Mutations in a minibinder designed against fructose PTS transporter subunit IIB

The starting design was a helical minibinder of 90 residues that sat with its second and third helices against the target, fructose PTS transporter subunit IIB. All structures here were computed, and every outcome reflects a predicted interface score, not a measured affinity.

Target sequence: MKIAAVSACTIGIAHTYLAQQKLEDAAKASGDSIKVETQGTIGIENALTQHDIEDADVVLLAVDIKIANESRFAGKKVVKVSTDTAIKSPRKLLSKLHEIVNK

Starting design: SSEFEYYKEKLKKLFKSGSQEDVEEAEDPFLKIMYYFEKRAKGRKKELRKKIKKLVKIFVKLIEDEEFDPEKVEEFLDLLEEFFEFVESN

Co-folded model of the target and the binder:
């Protein structure tokens, strides 16, 4: 499964990076491909390209705020969760994404 | 500084317990320390971002390892102290 993801939090930089890292490690463990864009008070890093979004089986928004350029995900399956969900339960979250993609 | 020491001690206790549940609960005190660093950075946010990214990668490896390694935990705690001194040196 190919996942295009965004991690965005206003609480702090570390929250955003921790969610990113937890998602990346969980995807590696399940054999999934993931690219995680981060948005926060310091700007956007690891930005998703149009190709990344088009190629993705599912879009995951691990976000606590409204993010930039959300319209780019139009027409995709989109799952939206808090950054805490991504941090605390990343493998369970990916299992749910598999269920959604396989419907 | 007492906020830093409080959460550093919480991390230390959670890692010493050896339980995977307690290790996963280390995320909250870790994030409190990172938030403390972010508040103290002032105009050094770009350099702090790099340090936080490094700490997050190390921290995640510690909590995801199935075997407890007290040497790696102590190295991580020493690195936290080093970054504490960095933010306090201004």
């Amino acid at each position: 499964m190919k996942i295009a993801a965004v991690s965005a939090c206003t609480i702090g930089i570390a929250h955003t990076y921790l969610a990113q890292q937890k998602l990346e490690d969980a995807a590696k463990a399940s054999g999934d491909s993931i690219k995680v864009e981060t948005q926060g008070t310091i700007g956007i890093e690891n930005a998703l390209t149009q190709h990344d979004i088009e190629d993705a089986d599912v879009v995951l928004l691990a976000v606590d705020i409204k993010i930039a350029n959300e319209s780019r995900f139009a027409g995709k399956k989109v799952v939206k969760v808090s950054t805490d969900t991504a941090i605390k339960s990343p493998r369970k979250l990916l299992s749910k994404l598999h269920e959604i993609v396989n419907k | 500084s007492s906020e830093f020491e409080y959460y550093k001690e919480k991390l230390k206790k959670l890692f010493k317990s050896g339980s995977q549940e307690d290790v996963e609960e280390a995320e909250d005190p870790f994030l409190k320390i990172m938030y403390y660093f972010e508040k103290r950075a002032k105009g050094r946010k770009k350099e702090l971002r790099k340090k936080i990214k490094k700490l997050v990668k190390i921290f995640v490896k510690l909590i995801e390892d199935e075997e407890f390694d007290p040497e790696k935990v102590e190295e991580f705690l020493d690195l936290l102290e080093e970054f504490f001194e960095f933010v306090e040196s201004n």

Binder residues Leu31, Met34, Ile52, Val56 and Phe59 covered a largely nonpolar stretch of target helix that included Ile13, Ala14, Tyr17 and Leu18. Binder Glu38 hydrogen-bonded to the backbone at the start of that helix, and binder Glu27 and Arg49 formed salt bridges on either side. Below, residues belong to the binder unless identified as the target's.

1. The first candidate combined Ser2Phe in helix 1 with Glu24Asp in helix 2. Neither original residue had a stable contact with the target. The predicted effect was neutral, and the starting design remained the running best. Both replacements also stayed clear of the target, which probably explains why they mattered so little.

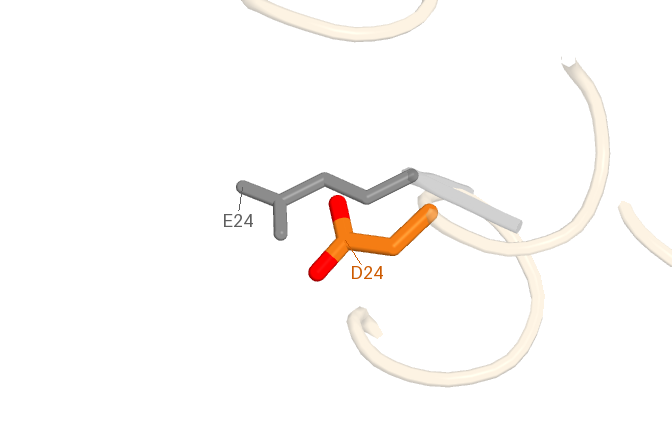
Glu24Asp is shown with the old side chain in gray and the new in orange; target residues, blue in the close-ups, are too distant to appear here. These views use one predicted model apiece and draw its polar contacts as dashes; the text goes by what most predictions agree on, which may be fewer bonds.

2. Asp28Asn and Leu31His both altered helix 2, where Asp28 had no lasting partner and Leu31 lay against target Ala14, His15 and Leu18. The candidate underperformed by a wide margin in silico and could not be placed reliably on the target. A polar imidazole may be a poor substitute for leucine on this nonpolar surface, although a contribution from Asp28Asn was not excluded.

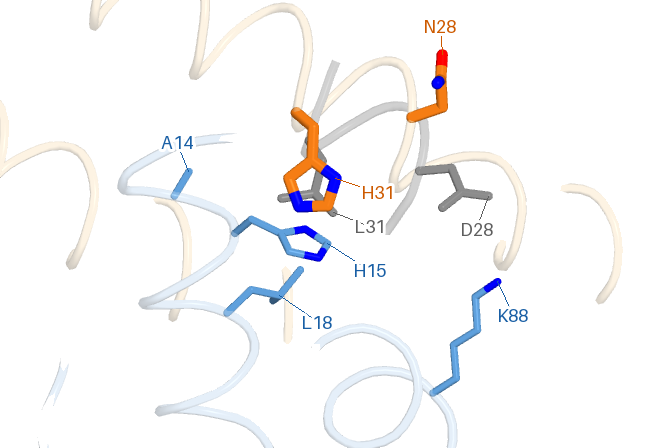
Leu31His and Asp28Asn are shown with target Ala14, His15, Leu18 and Lys88.

3. In helix 3, Lys45Leu replaced a residue without a persistent contact, and Val60Ala shortened one that rested on target Gln21 and Lys22. By the score, the candidate was about level with the running best, and it was not kept. Leu45 grazed target Ile13, Thr41 and Ile42, while Ala60 retained only target Gln21. Glu64 moved from target Asp25 to a salt bridge with target Lys22, and Leu31 lost contact with target Ala14. These small gains and losses may have cancelled.

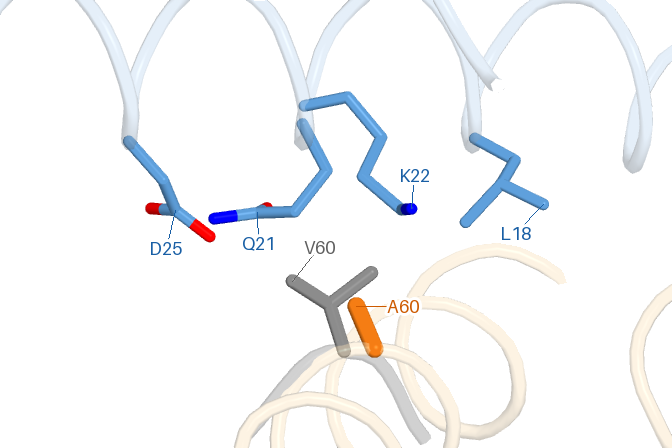
Val60Ala is shown with target Leu18, Gln21, Lys22 and Asp25.

4. Val56Trp and Phe59Asp changed the nonpolar face of helix 3. Val56 had nestled among target Ala14, Tyr17 and Leu18, and Phe59 had leaned on the same leucine. The predicted effect was strongly negative, and no dependable complex emerged. Tryptophan was plausibly too large for the space that valine filled, and aspartate would have put a charge beside a hydrophobic side chain. Either could account for the result.

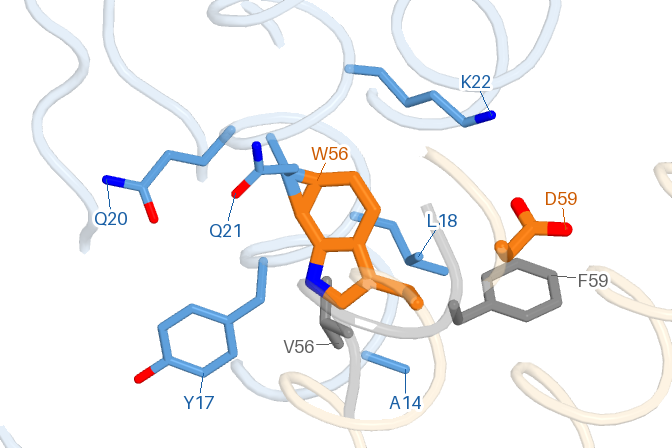
Val56Trp and Phe59Asp are shown with target Ala14, Tyr17, Leu18, Gln20, Gln21 and Lys22.

5. Leu31Arg and Glu38Met came together in helix 2. Leu31 had covered target Ala14, His15 and Leu18, while Glu38 had lain against target Gly12 and Ile13 and hydrogen-bonded to the backbone of target Ile13 and Ala14. This candidate was far inferior by the score, and its position on the target was uncertain. Methionine cannot reproduce a carboxylate's hydrogen bonds, and arginine would have brought charge to a nonpolar patch, so both mutations may have contributed.

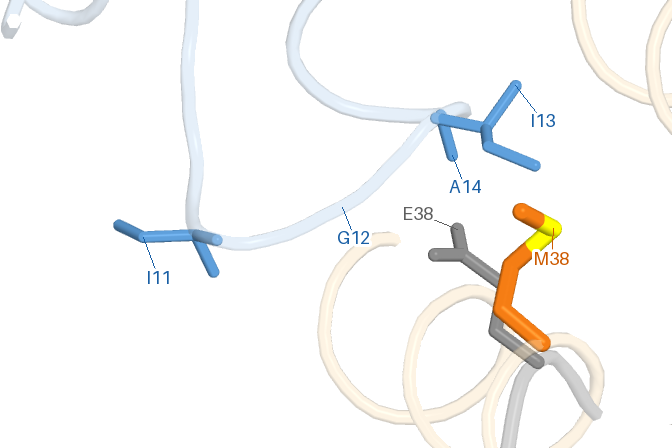
Glu38Met, overlaid on the earlier design's pose, is shown with target Ile11, Gly12, Ile13 and Ala14.

6. Asp28Trp, at a helix 2 position with no regular contact, was paired with Val56Glu, at the helix 3 position facing target Ala14, Tyr17 and Leu18. The pair underperformed severely in silico, leaving no trustworthy arrangement to inspect. Burying a carboxylate without a compensating partner is costly, which made Val56Glu a likely cause, though the bulky tryptophan could also have interfered.

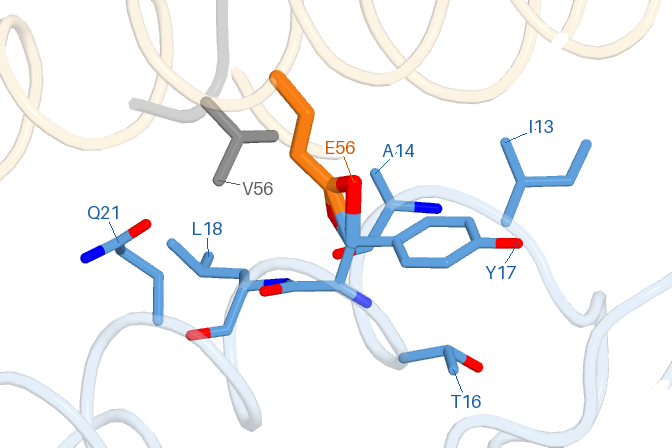
Val56Glu is shown with target Ile13, Ala14, Thr16, Tyr17, Leu18 and Gln21.

7. Glu24Gln and Glu27Met removed two negative charges from helix 2. Glu24 lay outside the interface, whereas Glu27 had formed salt bridges with target Lys22 and Lys88 and touched target Ile87. The score was essentially unchanged, and the running best stood. Gln24 remained unengaged, Met27 settled on target Leu18, Glu64 gained a salt bridge with target Lys22, and Leu31 lost target Ala14. The salt bridges of Glu27 thus appeared replaceable, perhaps because the new contacts compensated.

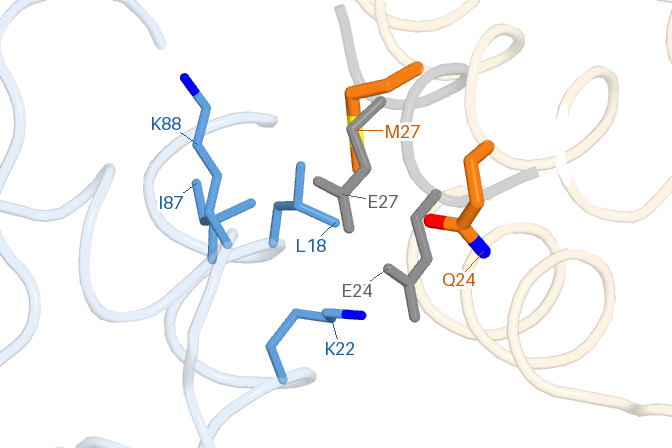
Glu27Met and Glu24Gln are shown with target Leu18, Lys22, Ile87 and Lys88.

8. Ala41Met in helix 2 was combined with Lys45Leu in helix 3. Neither original side chain had consistently reached the target. The candidate outperformed the starting design in silico and became the running best, carrying both mutations forward. Met41 made no stable contact, Leu45 brushed target Ile13 and Ile42, and neighboring Lys46 now rested on target Ile42. Better coverage of these isoleucines may have helped. However, Lys45Leu had brought no net gain alongside Val60Ala, so neither mutation could be credited alone.

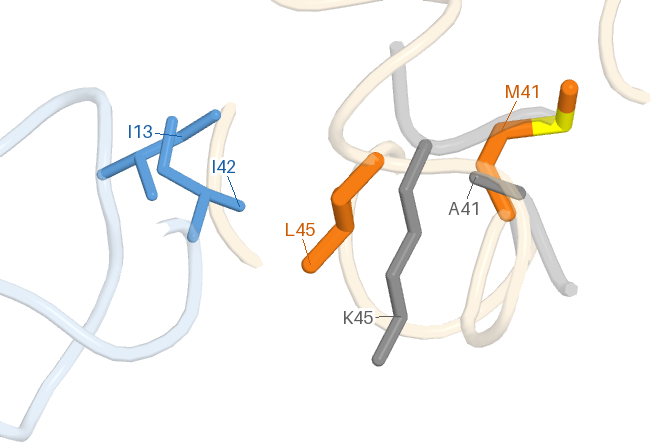
Lys45Leu and Ala41Met are shown with target Ile13 and Ile42.

9. Glu38Tyr replaced the helix 2 glutamate bonded to the backbone of target Ile13 and Ala14. With it, Arg49His replaced the helix 3 arginine that, in the starting design, had touched target Tyr17 and Ile42 and formed a salt bridge with target Glu45. The predicted effect was large and negative, with no well-defined binding mode. Two polar anchors were probably lost together, since tyrosine is bulky and lacks a carboxylate, while histidine is shorter than arginine and mostly uncharged.

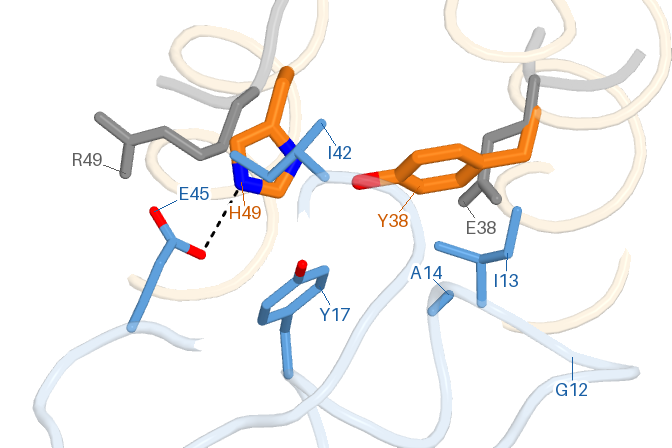
Arg49His and Glu38Tyr are shown with target Gly12, Ile13, Ala14, Tyr17, Ile42 and Glu45.

10. Lys16Arg altered a helix 1 residue away from the interface, and Glu27Ile removed a helix 2 glutamate that, in the running best, formed a salt bridge with target Lys22. This candidate was superior by the score, and both mutations entered the running best. Arg16 stayed off the target, while Ile27 lay against target Ile87. That nonpolar pairing was a plausible source of the gain, given that methionine here had met target Leu18 instead, without evident benefit. The effect was not separated from that of Lys16Arg.

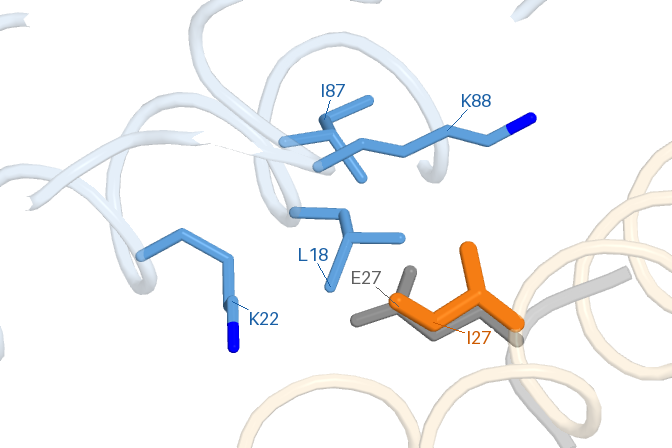
Glu27Ile is shown with target Leu18, Lys22, Ile87 and Lys88.

11. Lys57Gln and Val60Phe modified helix 3, where Lys57 had just reached target Gln21 and Val60 had contacted target Gln21 and Lys22. In silico, the candidate underperformed the running best. Gln57 kept the same marginal contact, Phe60 extended across target Gln21, Lys22 and Asp25, and Glu64 no longer lay against that aspartate. A large aromatic ring may have suited this polar edge poorly, despite reaching more of it.

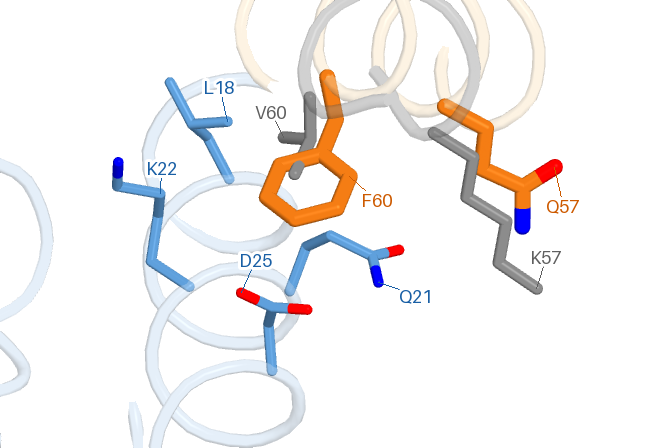
Val60Phe and Lys57Gln are shown with target Leu18, Gln21, Lys22 and Asp25.

12. Ile52Thr changed a helix 3 residue lying on target Ile13, Ala14 and Tyr17, and Glu85Ser changed a helix 4 residue outside the interface. The predicted effect was negligible, and neither was retained. Thr52 kept the same partners, Ser85 had none, and Lys53 gained a salt bridge with target Glu45. Threonine branches at the same carbon as isoleucine and may have preserved enough of its shape.

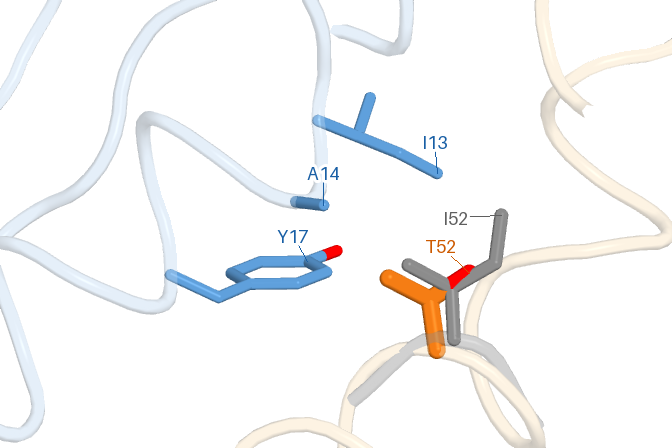
Ile52Thr is shown with target Ile13, Ala14 and Tyr17.

13. Glu24Asp in helix 2 and Lys50Asp in helix 3 both replaced residues with no sustained target contact. The candidate roughly matched the running best in silico and was set aside. Neither aspartate engaged the target. Elsewhere, Ile27 gained target Lys88 and Leu31 regained target Ala14, while Ile52 lost target Tyr17 and Val56 lost target Ala14, an apparently even exchange.

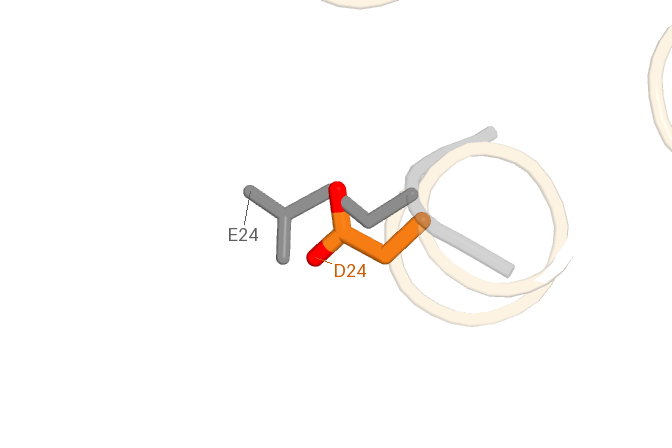
Glu24Asp is shown with no target residue near enough to be drawn.

14. Glu38Leu in helix 2 was tested with Phe59Tyr in helix 3. Glu38 had contacted target Gly12 and Ile13 and bonded to the backbone of target Ile13 and Ala14, while Phe59 by then only skimmed target Leu18. By the score the candidate was greatly inferior, and no credible placement was obtained. Leucine's side chain cannot accept hydrogen bonds, so their loss was the likelier explanation. That would also fit the methionine and tyrosine variants at position 38, although each came with a second mutation.

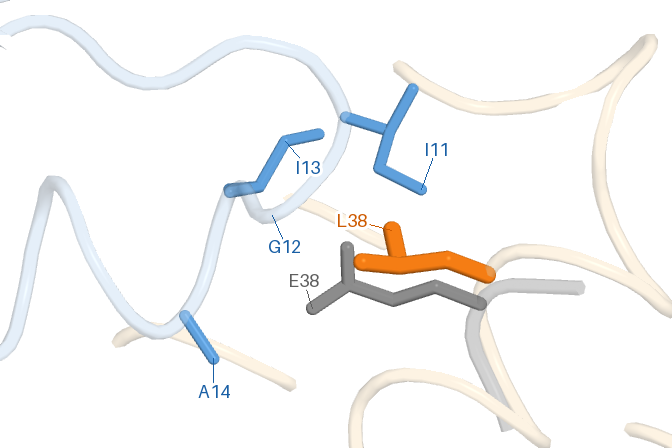
Glu38Leu is shown with target Ile11, Gly12, Ile13 and Ala14.

15. Ile63Val and Glu64Thr shortened adjacent side chains in helix 3. Ile63 had lightly touched target Lys22, and Glu64 had formed a salt bridge with that lysine while lying against the like-charged target Asp25. The predicted effect was negative. Val63 had no stable contact, and Thr64 only just reached target Lys22 and Asp25. Losing the salt bridge and some packing probably outweighed any relief of charge repulsion.

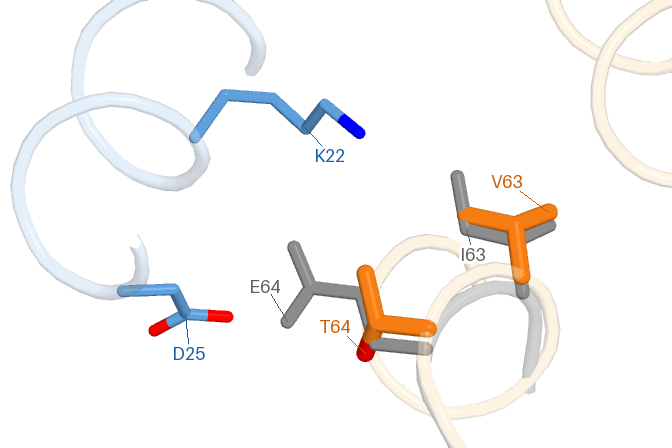
Glu64Thr and Ile63Val are shown with target Lys22 and Asp25.

16. Glu24Asp, at the non-contacting helix 2 position, accompanied Val60Thr, at the helix 3 position facing target Gln21 and Lys22. The candidate was comparable by the score, so the running best was unchanged. Asp24 again found no partner, Thr60 kept only target Gln21, and Leu31 regained target Ala14. Like alanine, threonine seemed small enough to be accommodated here.

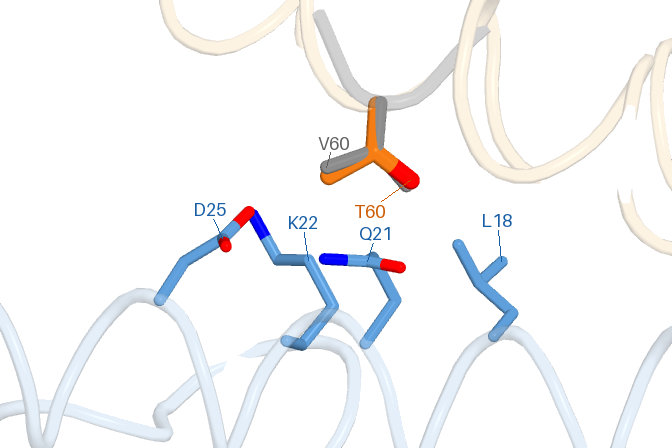
Val60Thr is shown with target Leu18, Gln21, Lys22 and Asp25.

17. Asp28Trp in helix 2 was combined with Val60Lys in helix 3. In the running best, Asp28 formed a salt bridge with target Lys88, and Val60 sat against target Gln21 and Lys22. The candidate underperformed heavily in silico, and its orientation was unresolved. Tryptophan could not have kept the salt bridge, and the long, positive lysine may have crowded or repelled target Lys22. The two effects could not be distinguished.

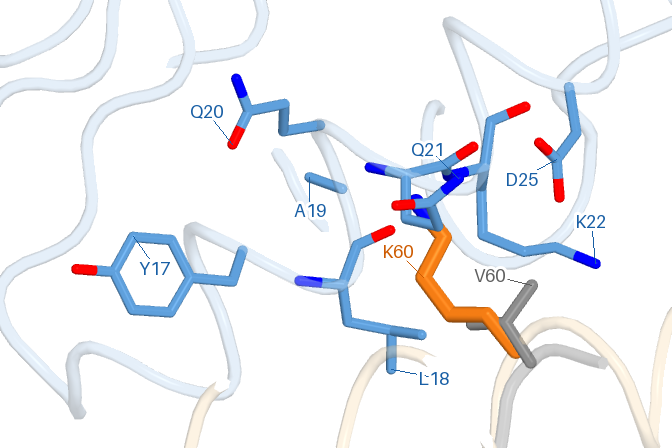
Val60Lys, overlaid on the earlier design's pose, is shown with target Tyr17, Leu18, Ala19, Gln20, Gln21, Lys22 and Asp25.

The best design overall was candidate 10, which carried Lys16Arg, Glu27Ile, Ala41Met and Lys45Leu. It outperformed the starting design in silico, and its interface was predicted with confidence.

Final design: SSEFEYYKEKLKKLFRSGSQEDVEEAIDPFLKIMYYFEKRMKGRLKELRKKIKKLVKIFVKLIEDEEFDPEKVEEFLDLLEEFFEFVESN

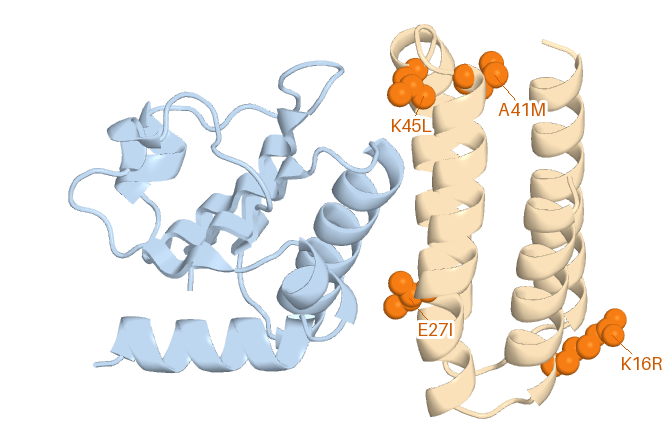
The final complex is shown with the target in pale blue, the binder in pale orange and the side chains that differ from the start as orange spheres.

Against this target, the predictions favored a nonpolar center, with Leu31, Met34, Ile52 and Val56 covering the target helix from Ile13 to Leu18. Threonine was tolerated at position 52, but candidates with histidine or arginine at 31, or tryptophan or glutamate at 56, fared very poorly. The predictions also favored keeping Glu38, whose carboxylate suits the exposed backbone amides at the start of a helix, over a hydrophobic or aromatic replacement. Because mutations came in pairs, these assignments to single positions remain inferences.

Around that center, the favored design paired Asp28 with target Lys88, Arg49 with target Glu45, and Glu64 with target Lys22. It also placed aliphatic side chains near the target's isoleucines, with Ile27 on target Ile87 and Leu45, introduced alongside Met41, near target Ile13 and Ile42. At position 60 the predictions favored a small side chain, such as valine, alanine or threonine, over phenylalanine or lysine. Overall, they argued against adding charge or bulk to the nonpolar center, giving up the backbone hydrogen bonds at position 38, or removing a flanking salt bridge with no new contact in its place.